Student: A glutamate sits on a strand at this site, near a loop with two prolines. The target is an SRPBCC domain-containing protein from Nocardioides: MDLSPIVVEQVVPVGPDAAFTAFTRDLGAWWDPRLTPDPATYTGVDLDPEVGGEVAMRHGDERFVWGRVSAWEPGVRYAQSFTLALDRAHPTSLEVTFAAEEGGTRVRLTHGGWTAENGHRRGTFGEWGLLLGRYAQHVAGAAG

The binder starts as this antibody Fv: VH: QVQLLESGAVLARPGTSVKISCKASGFNIKKYGMHWVKQRPGQGLEWIGGNYLRKGLTMYDPKFQGRVTITADTSTSTVFMELSSLRSEDTAVYYCARRGPSGFKYWGQGTLVTVSS VL: DIQMTQSPSSLSASVGDRVTITCKASQDIRLYLSWYQQKPEKAPKSLIYYAINLTDGVPSRFSGSGSGTDYTLTISSLQPEDFATYYCLQYYSYPLTFGGGTKVEIK

Structure prediction before any mutation:
Amino acid sequence: MDLSPIVVEQVVPVGPDAAFTAFTRDLGAWWDPRLTPDPATYTGVDLDPEVGGEVAMRHGDERFVWGRVSAWEPGVRYAQSFTLALDRAHPTSLEVTFAAEEGGTRVRLTHGGWTAENGHRRGTFGEWGLLLGRYAQHVAGAAG
Amino acid sequence: QVQLLESGAVLARPGTSVKISCKASGFNIKKYGMHWVKQRPGQGLEWIGGNYLRKGLTMYDPKFQGRVTITADTSTSTVFMELSSLRSEDTAVYYCARRGPSGFKYWGQGTLVTVSS
Amino acid sequence: DIQMTQSPSSLSASVGDRVTITCKASQDIRLYLSWYQQKPEKAPKSLIYYAINLTDGVPSRFSGSGSGTDYTLTISSLQPEDFATYYCLQYYSYPLTFGGGTKVEIK
Repeated sequence: MDLSPIVVEQVVPVGPDAAFTAFTRDLGAWWDPRLTPDPATYTGVDLDPEVGGEVAMRHGDERFVWGRVSAWEPGVRYAQSFTLALDRAHPTSLEVTFAAEEGGTRVRLTHGGWTAENGHRRGTFGEWGLLLGRYAQHVAGAAG
Repeated sequence: QVQLLESGAVLARPGTSVKISCKASGFNIKKYGMHWVKQRPGQGLEWIGGNYLRKGLTMYDPKFQGRVTITADTSTSTVFMELSSLRSEDTAVYYCARRGPSGFKYWGQGTLVTVSS
Repeated sequence: DIQMTQSPSSLSASVGDRVTITCKASQDIRLYLSWYQQKPEKAPKSLIYYAINLTDGVPSRFSGSGSGTDYTLTISSLQPEDFATYYCLQYYSYPLTFGGGTKVEIK
């Protein structure tokens, strides 16, 4: 059973602070509705921007909490617990780092915290590259 | 509190039409998909169609396409299903249900439609 | 159209038994599967959504598992109120389709 983190990267054409803001404040705008509990009722993501804050998908008047912020370091690092499509008793973790480089920011997303209890689900998370691509398109559109 | 209240039982003749209603309270019907589900006596559940007012979208199972029309009146918070060219196999209980993140969490009590000659 | 093959169609069990019901989809439905309980002359009641999430108010003895085409509802210790018919529903693509149902009867 492979319990190693899932890692994907993108380089985006904005500075680290703008990349961080686009990742966090705009999360609901670039997230793929097909990767929510119900695409038909999805309207966005509420993210409380502080350690311990809830990360919740909105569906009509209802909220689906799928994470809690574990790191909030603007322009540097965002992290949260991750329970979308997972048993809430055995959460995983999502970490996103932002590193300045010439011409933009290298954004690295790591989905880790795989254990014997949740590792059977790891194979269902093959779409992080597509999701980070949506984020990159969102950033490029705003920069353009 | 969320509630879906359906119209009363209907006795209809083959070849005619029936229109049943589902009055919603406790939520805004524009924010959710409102769906209809058929269950013949002693049989399983069968999806008919759904209406998403905010999206301007109505979808039907092909088996009912052309015979079923789902509409809504937001001023009365009521969804309707009209089924035409009734046949004996249309004898069933018809449920309305609200689609949300928990699937179909809220259901009407069901409307029995009986089609007999 | 996505076909949902639910098995078994019926089973007999005793209070305290572990019960397992399966649904197989004709194609990958990406966790867009829900489970419902229905008692005679009542509307269905939501149990599980998004394959594994317990609907609020549903006892923890109910659990969902699976991915891709193969999904399972488990009742870890059957209670008297659990004798009912159970249905899966795929909501990945239209038309939405239910499994054929599983009637759980007292032995």

Tutor: The structures and outcomes here are a model's predictions, plausible but unmeasured. Numbering is sequential along each chain. Binder residues are labelled VH or VL; the rest are the target's. Each design is compared with the best so far, the parent sequence.

Student: The starting Fv has no reliable pose, so its contacts are unknown. What does VL Tyr50Phe, in CDR-L2, do to affinity?

Tutor: Nothing meaningful; predicted affinity holds steady. Removing the hydroxyl leaves the pose unresolved, and the parent sequence stays.

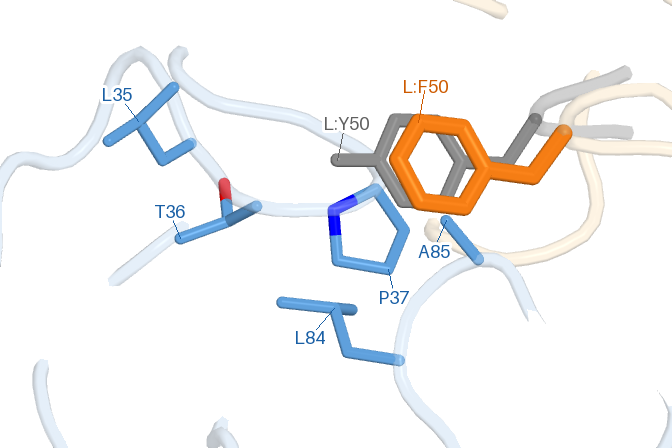
VL Tyr50Phe, old side chain gray and new orange, with target Pro37 and Ala85 in blue. In every panel, a dashed line is a polar contact in that particular model; the discussion ignores those that don't recur across predictions.

Student: Is binding gained or reduced with VL Tyr50His?

Tutor: Reduced, in the prediction. A smaller, more polar ring may suit this spot less, though there is no dependable pose to check.

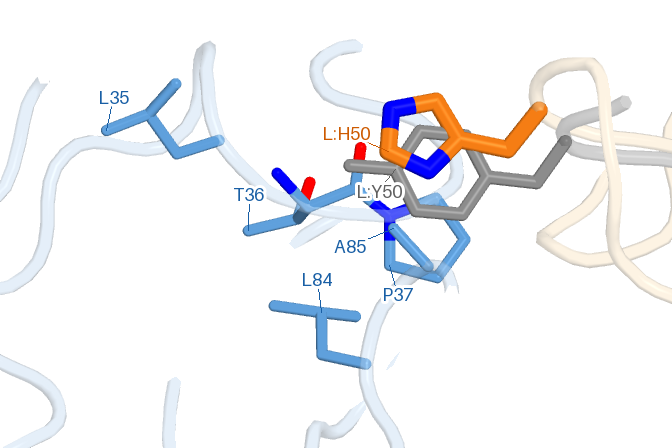
VL Tyr50His with target Pro37 and Ala85.

Student: VH Tyr106Asn, in CDR-H3: keep or toss?

Tutor: Toss; modelled binding worsens. An aromatic ring becomes a small amide, but with placement still uncertain, contacts cannot explain the loss.

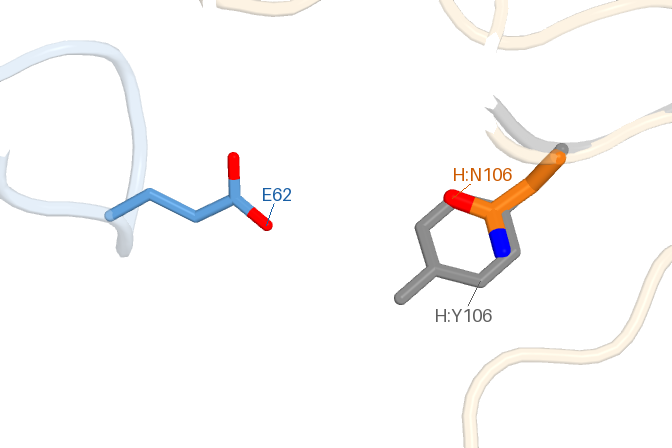
VH Tyr106Asn with target Glu62.

Student: I only have budget for swaps that improve binding. Does VL Ile52Leu, in CDR-L2, qualify?

Tutor: It qualifies; predicted binding goes up, making this the parent sequence. A credible pose appears, with the leucine against target Leu86 and Arg121. Moving the side chain's branch outward probably improves the fit.

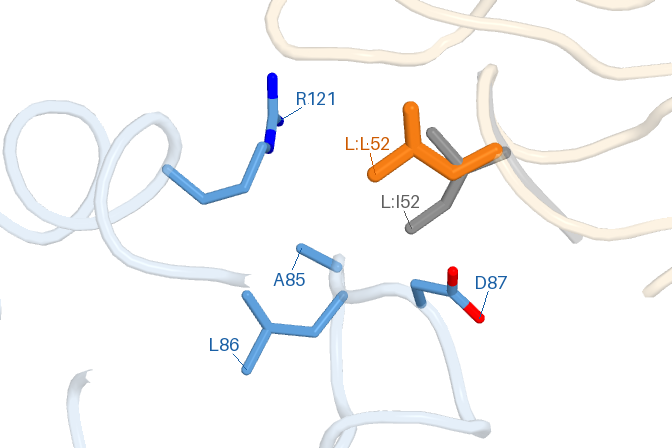
VL Ile52Leu with target Leu86 and Arg121.

Student: Characterise VL Leu52Tyr, which replaces that leucine beside Leu86 and Arg121.

Tutor: Impaired binding is predicted, and the pose becomes uncertain again. Tyrosine may be too bulky, so leucine stays.

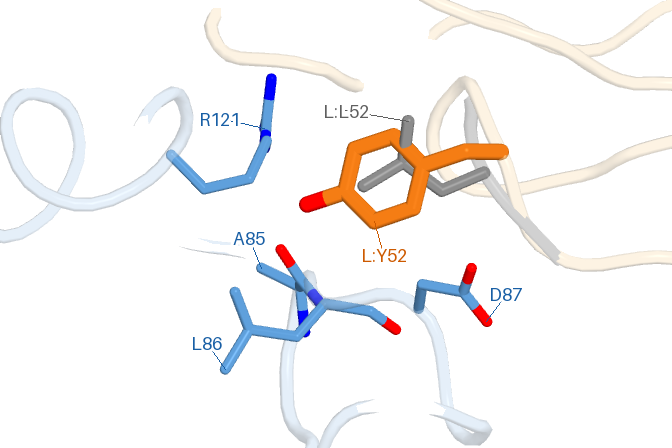
VL Leu52Tyr laid onto the earlier design's pose, with target Leu86 and Arg121.

Student: VH Lys55, in CDR-H2, touches target Ala40 and hydrogen-bonds to its backbone. VL Leu31, in CDR-L1, rests against Ala85 and Arg121. What's the effect of VH Lys55Met with VL Leu31Lys?

Tutor: Negative, and heavily so in the model. No trustworthy pose remains. Methionine cannot donate that hydrogen bond, and lysine brings positive charge toward Arg121; either could be responsible.

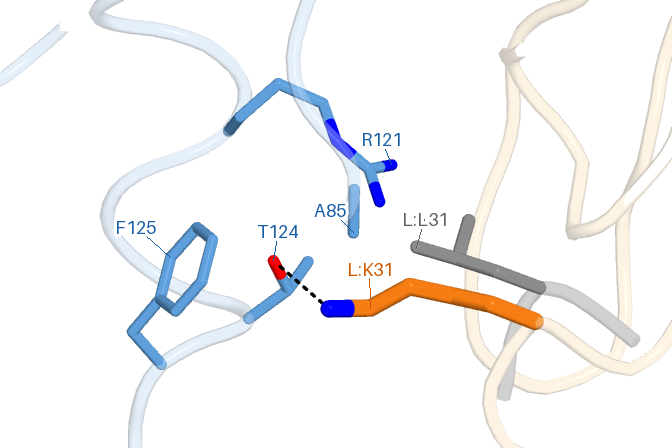
VL Leu31Lys with target Ala85 and Arg121.

Student: VH Pro101, in CDR-H3, lies against target His59 and Glu62. What does VH Pro101Leu do to affinity?

Tutor: It greatly raises predicted affinity and enters the parent sequence. Leucine keeps those contacts, reaches Pro37 and Phe64, and makes a backbone hydrogen bond to Glu62. Its reach and its backbone NH, which proline lacks, probably both help. VL Tyr50 also gains contact with Thr36, and VL Asn53 with Phe64.

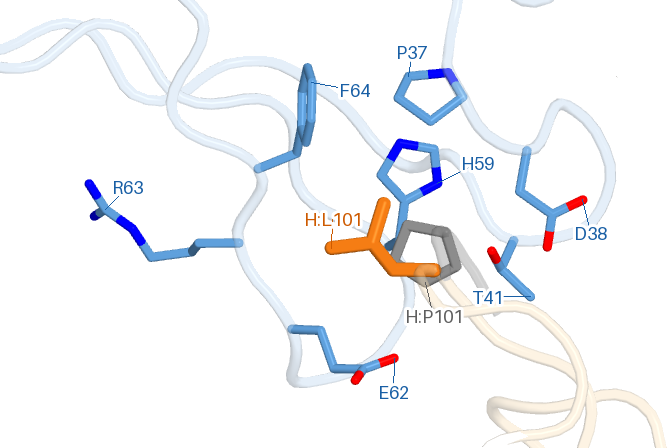
VH Pro101Leu with target Pro37, His59, Glu62 and Phe64.

Student: In that loop, VH Arg99 forms a salt bridge with target Asp38, and VH Ser102 grazes Glu62. Is binding gained or reduced with VH Arg99His plus VH Ser102Gln?

Tutor: Gained, by prediction, and both carry forward. Histidine only brushes Asp38 and Thr41, glutamine grazes Glu62, and VL Tyr50 loses Thr36. These contacts don't explain the gain, and neither swap can take sole credit.

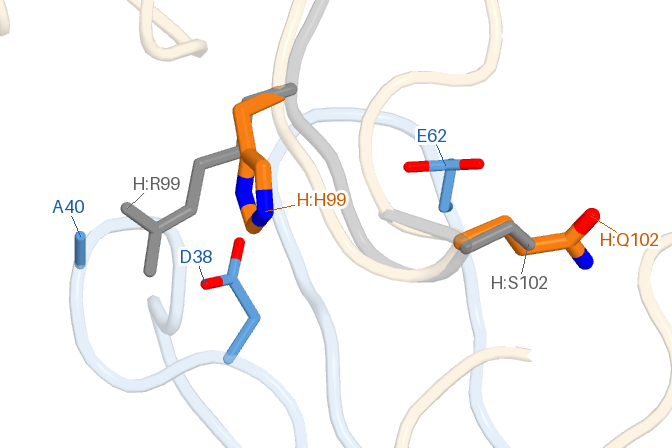
VH Arg99His and VH Ser102Gln with target Asp38 and Glu62.

Student: VL Tyr50 now sits against target Pro37 and Ala85. VL Tyr50Arg: keep or toss?

Tutor: Toss; computed binding worsens. Arginine retains Pro37 but loses Ala85. This nonpolar patch seems to prefer a hydrophobic ring, which also fits the histidine result here.

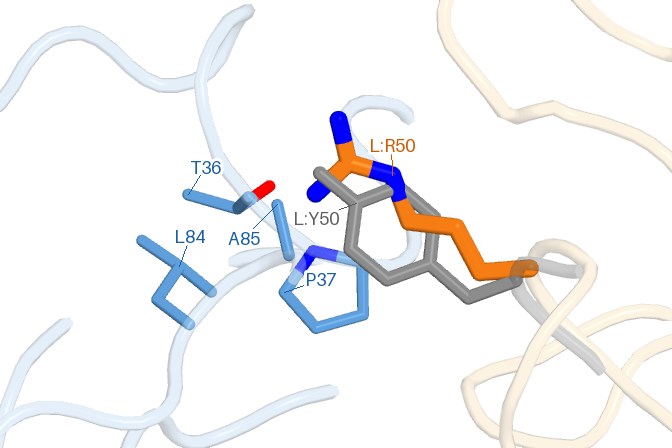
VL Tyr50Arg with target Pro37 and Ala85.

Student: VH Leu101 contacts target Pro37, His59, Glu62 and Phe64. Does VH Leu101Phe qualify for my budget?

Tutor: It doesn't; expected binding goes down. Phenylalanine adds Arg63 but loses Pro37 and the backbone bond to Glu62. VL Asn53 loses Phe64, although VL Tyr91 gains a hydrogen bond to Pro37's backbone. The rigid ring probably fits less snugly.

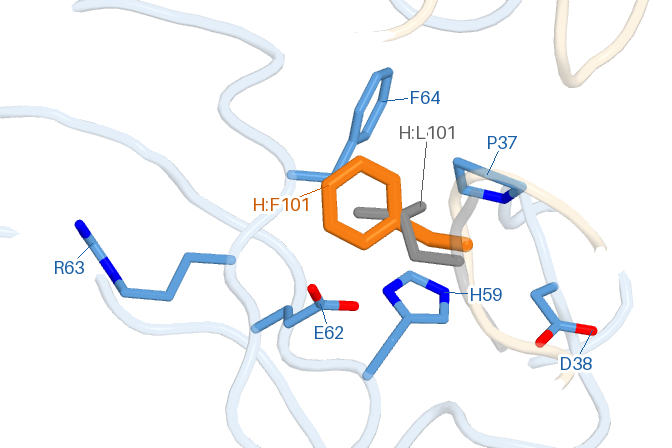
VH Leu101Phe with target Pro37, Glu62, Arg63 and Phe64.

Student: VH Lys55 rests on target Ala40. Characterise VH Lys55Arg.

Tutor: Unchanged binding, as modelled. Arginine makes the same contact, so either long, positive side chain apparently serves. The parent sequence keeps lysine.

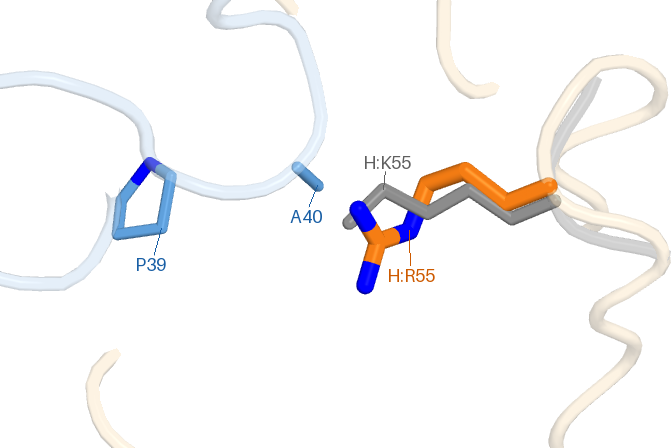
VH Lys55Arg with target Pro39 and Ala40.

Student: VH Gly100 skims target Asp38, Thr41 and Glu62, next to VH Leu101 and its contacts. What's the effect of VH Gly100Glu with VH Leu101Ser?

Tutor: Negative, the model predicts. The glutamate presses against the like-charged Glu62, while serine keeps only His59. Repulsion, lost packing or both may outweigh VL Tyr50 regaining Thr36 and VL Tyr91 bonding to Pro37's backbone.

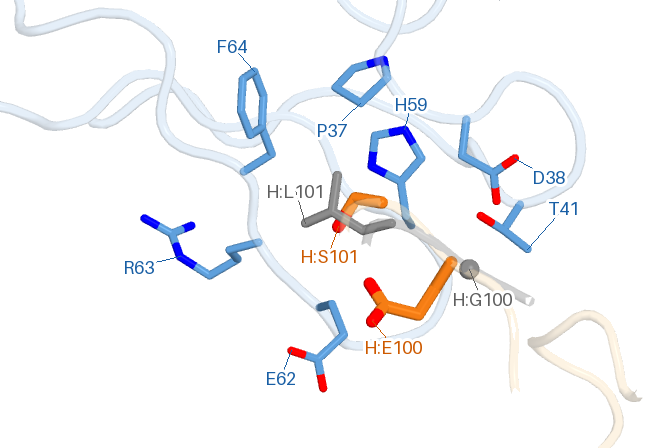
VH Gly100Glu and VH Leu101Ser with target His59 and Glu62.

Student: Framework residue VL Tyr49 leans on target Phe64. What does VL Tyr49Arg, with VH Gly100Asp at that same glycine, do to affinity?

Tutor: It sharply lowers predicted affinity. Arginine finds no stable contact, and aspartate puts negative charge near Glu62. VH Tyr32 loses its packing on Glu62, VH Leu101 its bond to it, and VH Lys31 its contact with Gly60, though VL Tyr91 bonds to Pro37's backbone. Repulsion and lost aromatic packing are both plausible causes.

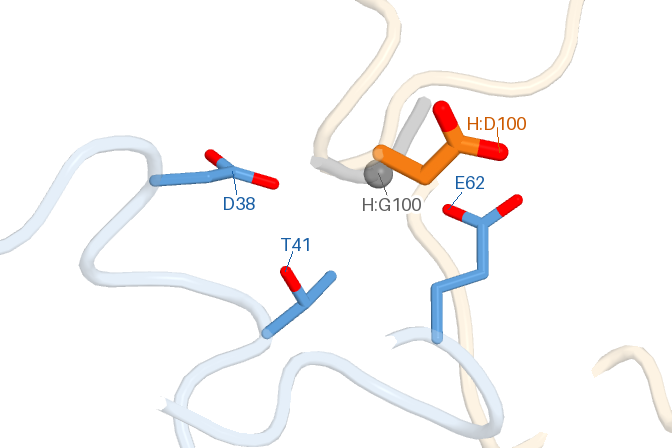
VH Gly100Asp with target Asp38, Thr41 and Glu62.

Student: VH Lys31, in CDR-H1, touches target Gly60 and forms a salt bridge with Asp61. Is binding gained or reduced with VH Lys31Asn?

Tutor: Neither; predicted binding is about the same, so lysine stays. Asparagine just brushes Thr41, Gly60 and Asp61. VH Tyr32 gains packing against Asp61, perhaps compensating for the bridge.

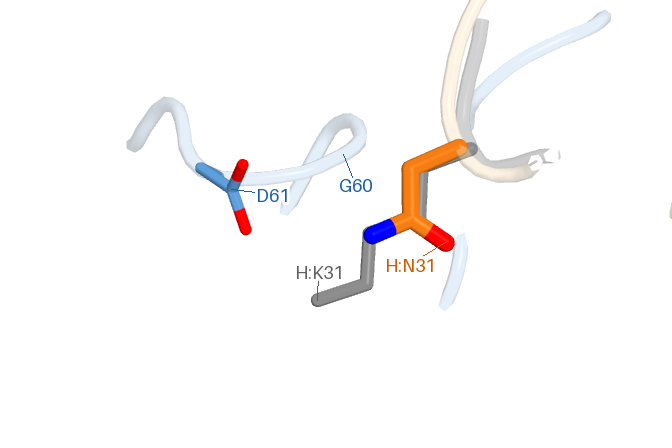
VH Lys31Asn with target Gly60 and Asp61.

Student: VH His99 grazes target Asp38 and Thr41, while VH Leu101 links Pro37 to the Glu62 strand. Reverting both, VH His99Arg with VH Leu101Pro: keep or toss?

Tutor: Toss; modelled binding worsens greatly. The Asp38 salt bridge returns, as does VH Lys55's bond to Ala40. But proline gives up Pro37, Phe64 and the backbone bond, VH Tyr32 loses Glu62, and VL Tyr32 loses Pro37. Given the earlier single swap, losing leucine is the likelier cause.

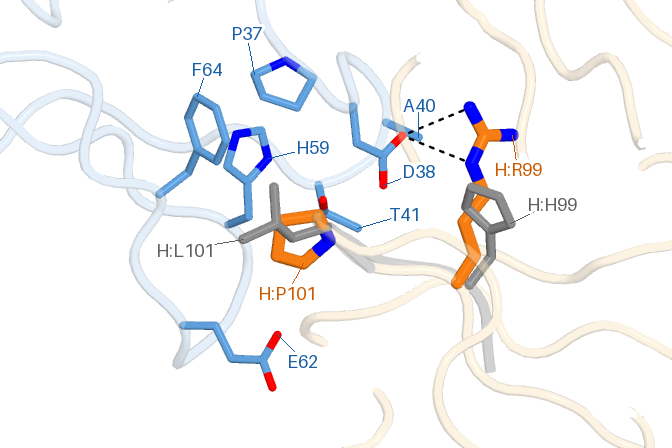
VH His99Arg and VH Leu101Pro with target Pro37, Asp38 and Glu62.

Student: VL Tyr91, in CDR-L3, lightly touches target Pro37 and Asp38, and VH Gly100 still skims Asp38, Thr41 and Glu62. Does VH Gly100His with VL Tyr91His earn a place in my budget?

Tutor: It doesn't; predicted binding falls steeply. VH His100 contacts Thr41 and hydrogen-bonds to Glu62 and His59's backbone, VL His91 keeps the light contacts, and VL Tyr50 reaches Leu84. Yet VH Lys31 loses Gly60 and its salt bridge, and VH Tyr32 loses Glu62. Bulk replacing glycine may displace CDR-H1, though the VL swap could contribute.

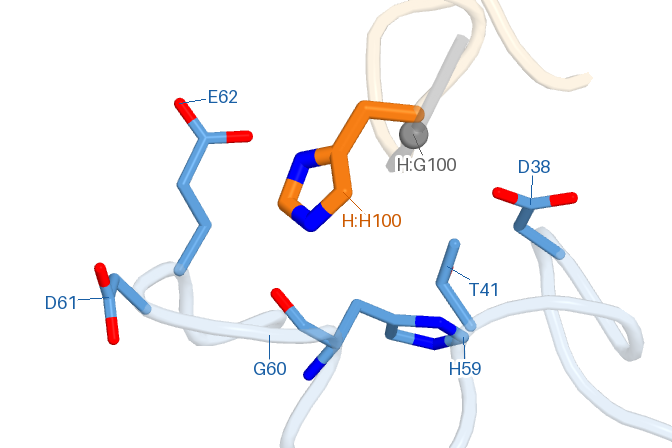
VH Gly100His with target Thr41, His59 and Glu62.

Student: Characterise VL Tyr50Phe in this parent sequence, where the tyrosine meets target Pro37 and Ala85.

Tutor: Unchanged binding is expected. Phenylalanine keeps both contacts, suggesting that the ring matters more than the hydroxyl. Tyrosine stays.

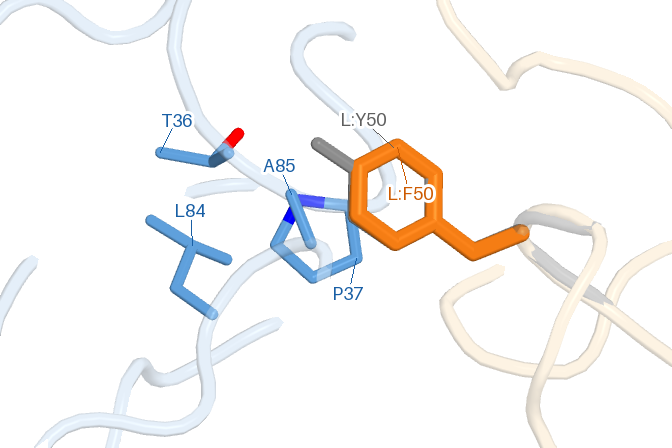
VL Tyr50Phe with target Pro37 and Ala85.

Student: Which design is best overall?

Tutor: The one with VL Ile52Leu, VH Arg99His, VH Pro101Leu and VH Ser102Gln, predicted to bind far better than the start: VH: QVQLLESGAVLARPGTSVKISCKASGFNIKKYGMHWVKQRPGQGLEWIGGNYLRKGLTMYDPKFQGRVTITADTSTSTVFMELSSLRSEDTAVYYCARHGLQGFKYWGQGTLVTVSS VL: DIQMTQSPSSLSASVGDRVTITCKASQDIRLYLSWYQQKPEKAPKSLIYYALNLTDGVPSRFSGSGSGTDYTLTISSLQPEDFATYYCLQYYSYPLTFGGGTKVEIK

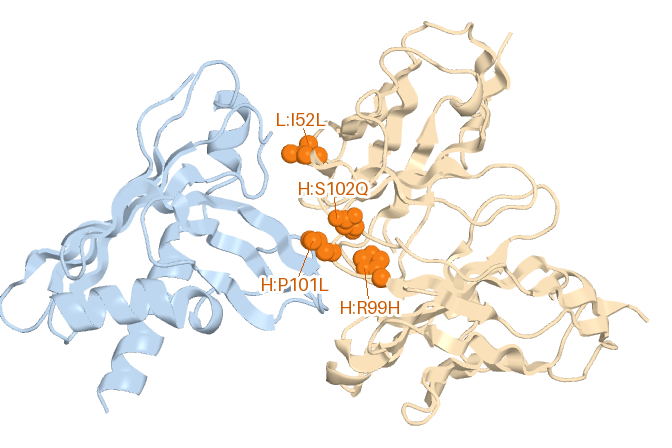
The whole final complex, target pale blue and binder pale orange, with side chains that differ from the start as orange spheres.

Student: What does this target want from a binder?

Tutor: The predictions favor leucine at VH 101, bridging target Pro37, His59 and Phe64 while its backbone bonds to Glu62, and leucine at VL 52, against Leu86 and Arg121. They favor tyrosine or phenylalanine at VL 50, and VH His99 with VH Gln102 as a pair.

Around these, VL Tyr49 covers Phe64, VL Leu31 covers Ala85, and VH Tyr32 and VL Tyr32 hydrogen-bond to the target's backbone. Modelled salt bridges join VH Arg98 to Glu62 and VL Arg30 to Glu127, though no swap tests them. VH 31 tolerates asparagine, and VH 55 arginine.

The predictions discourage proline or phenylalanine at VH 101, tyrosine at VL 52, and histidine or arginine at VL 50. Less certainly, since the evidence comes from paired swaps, they favor keeping positive charge out of VL 31 and VL 49, and leaving VH 100 as glycine, with nothing acidic or bulky there beside Glu62.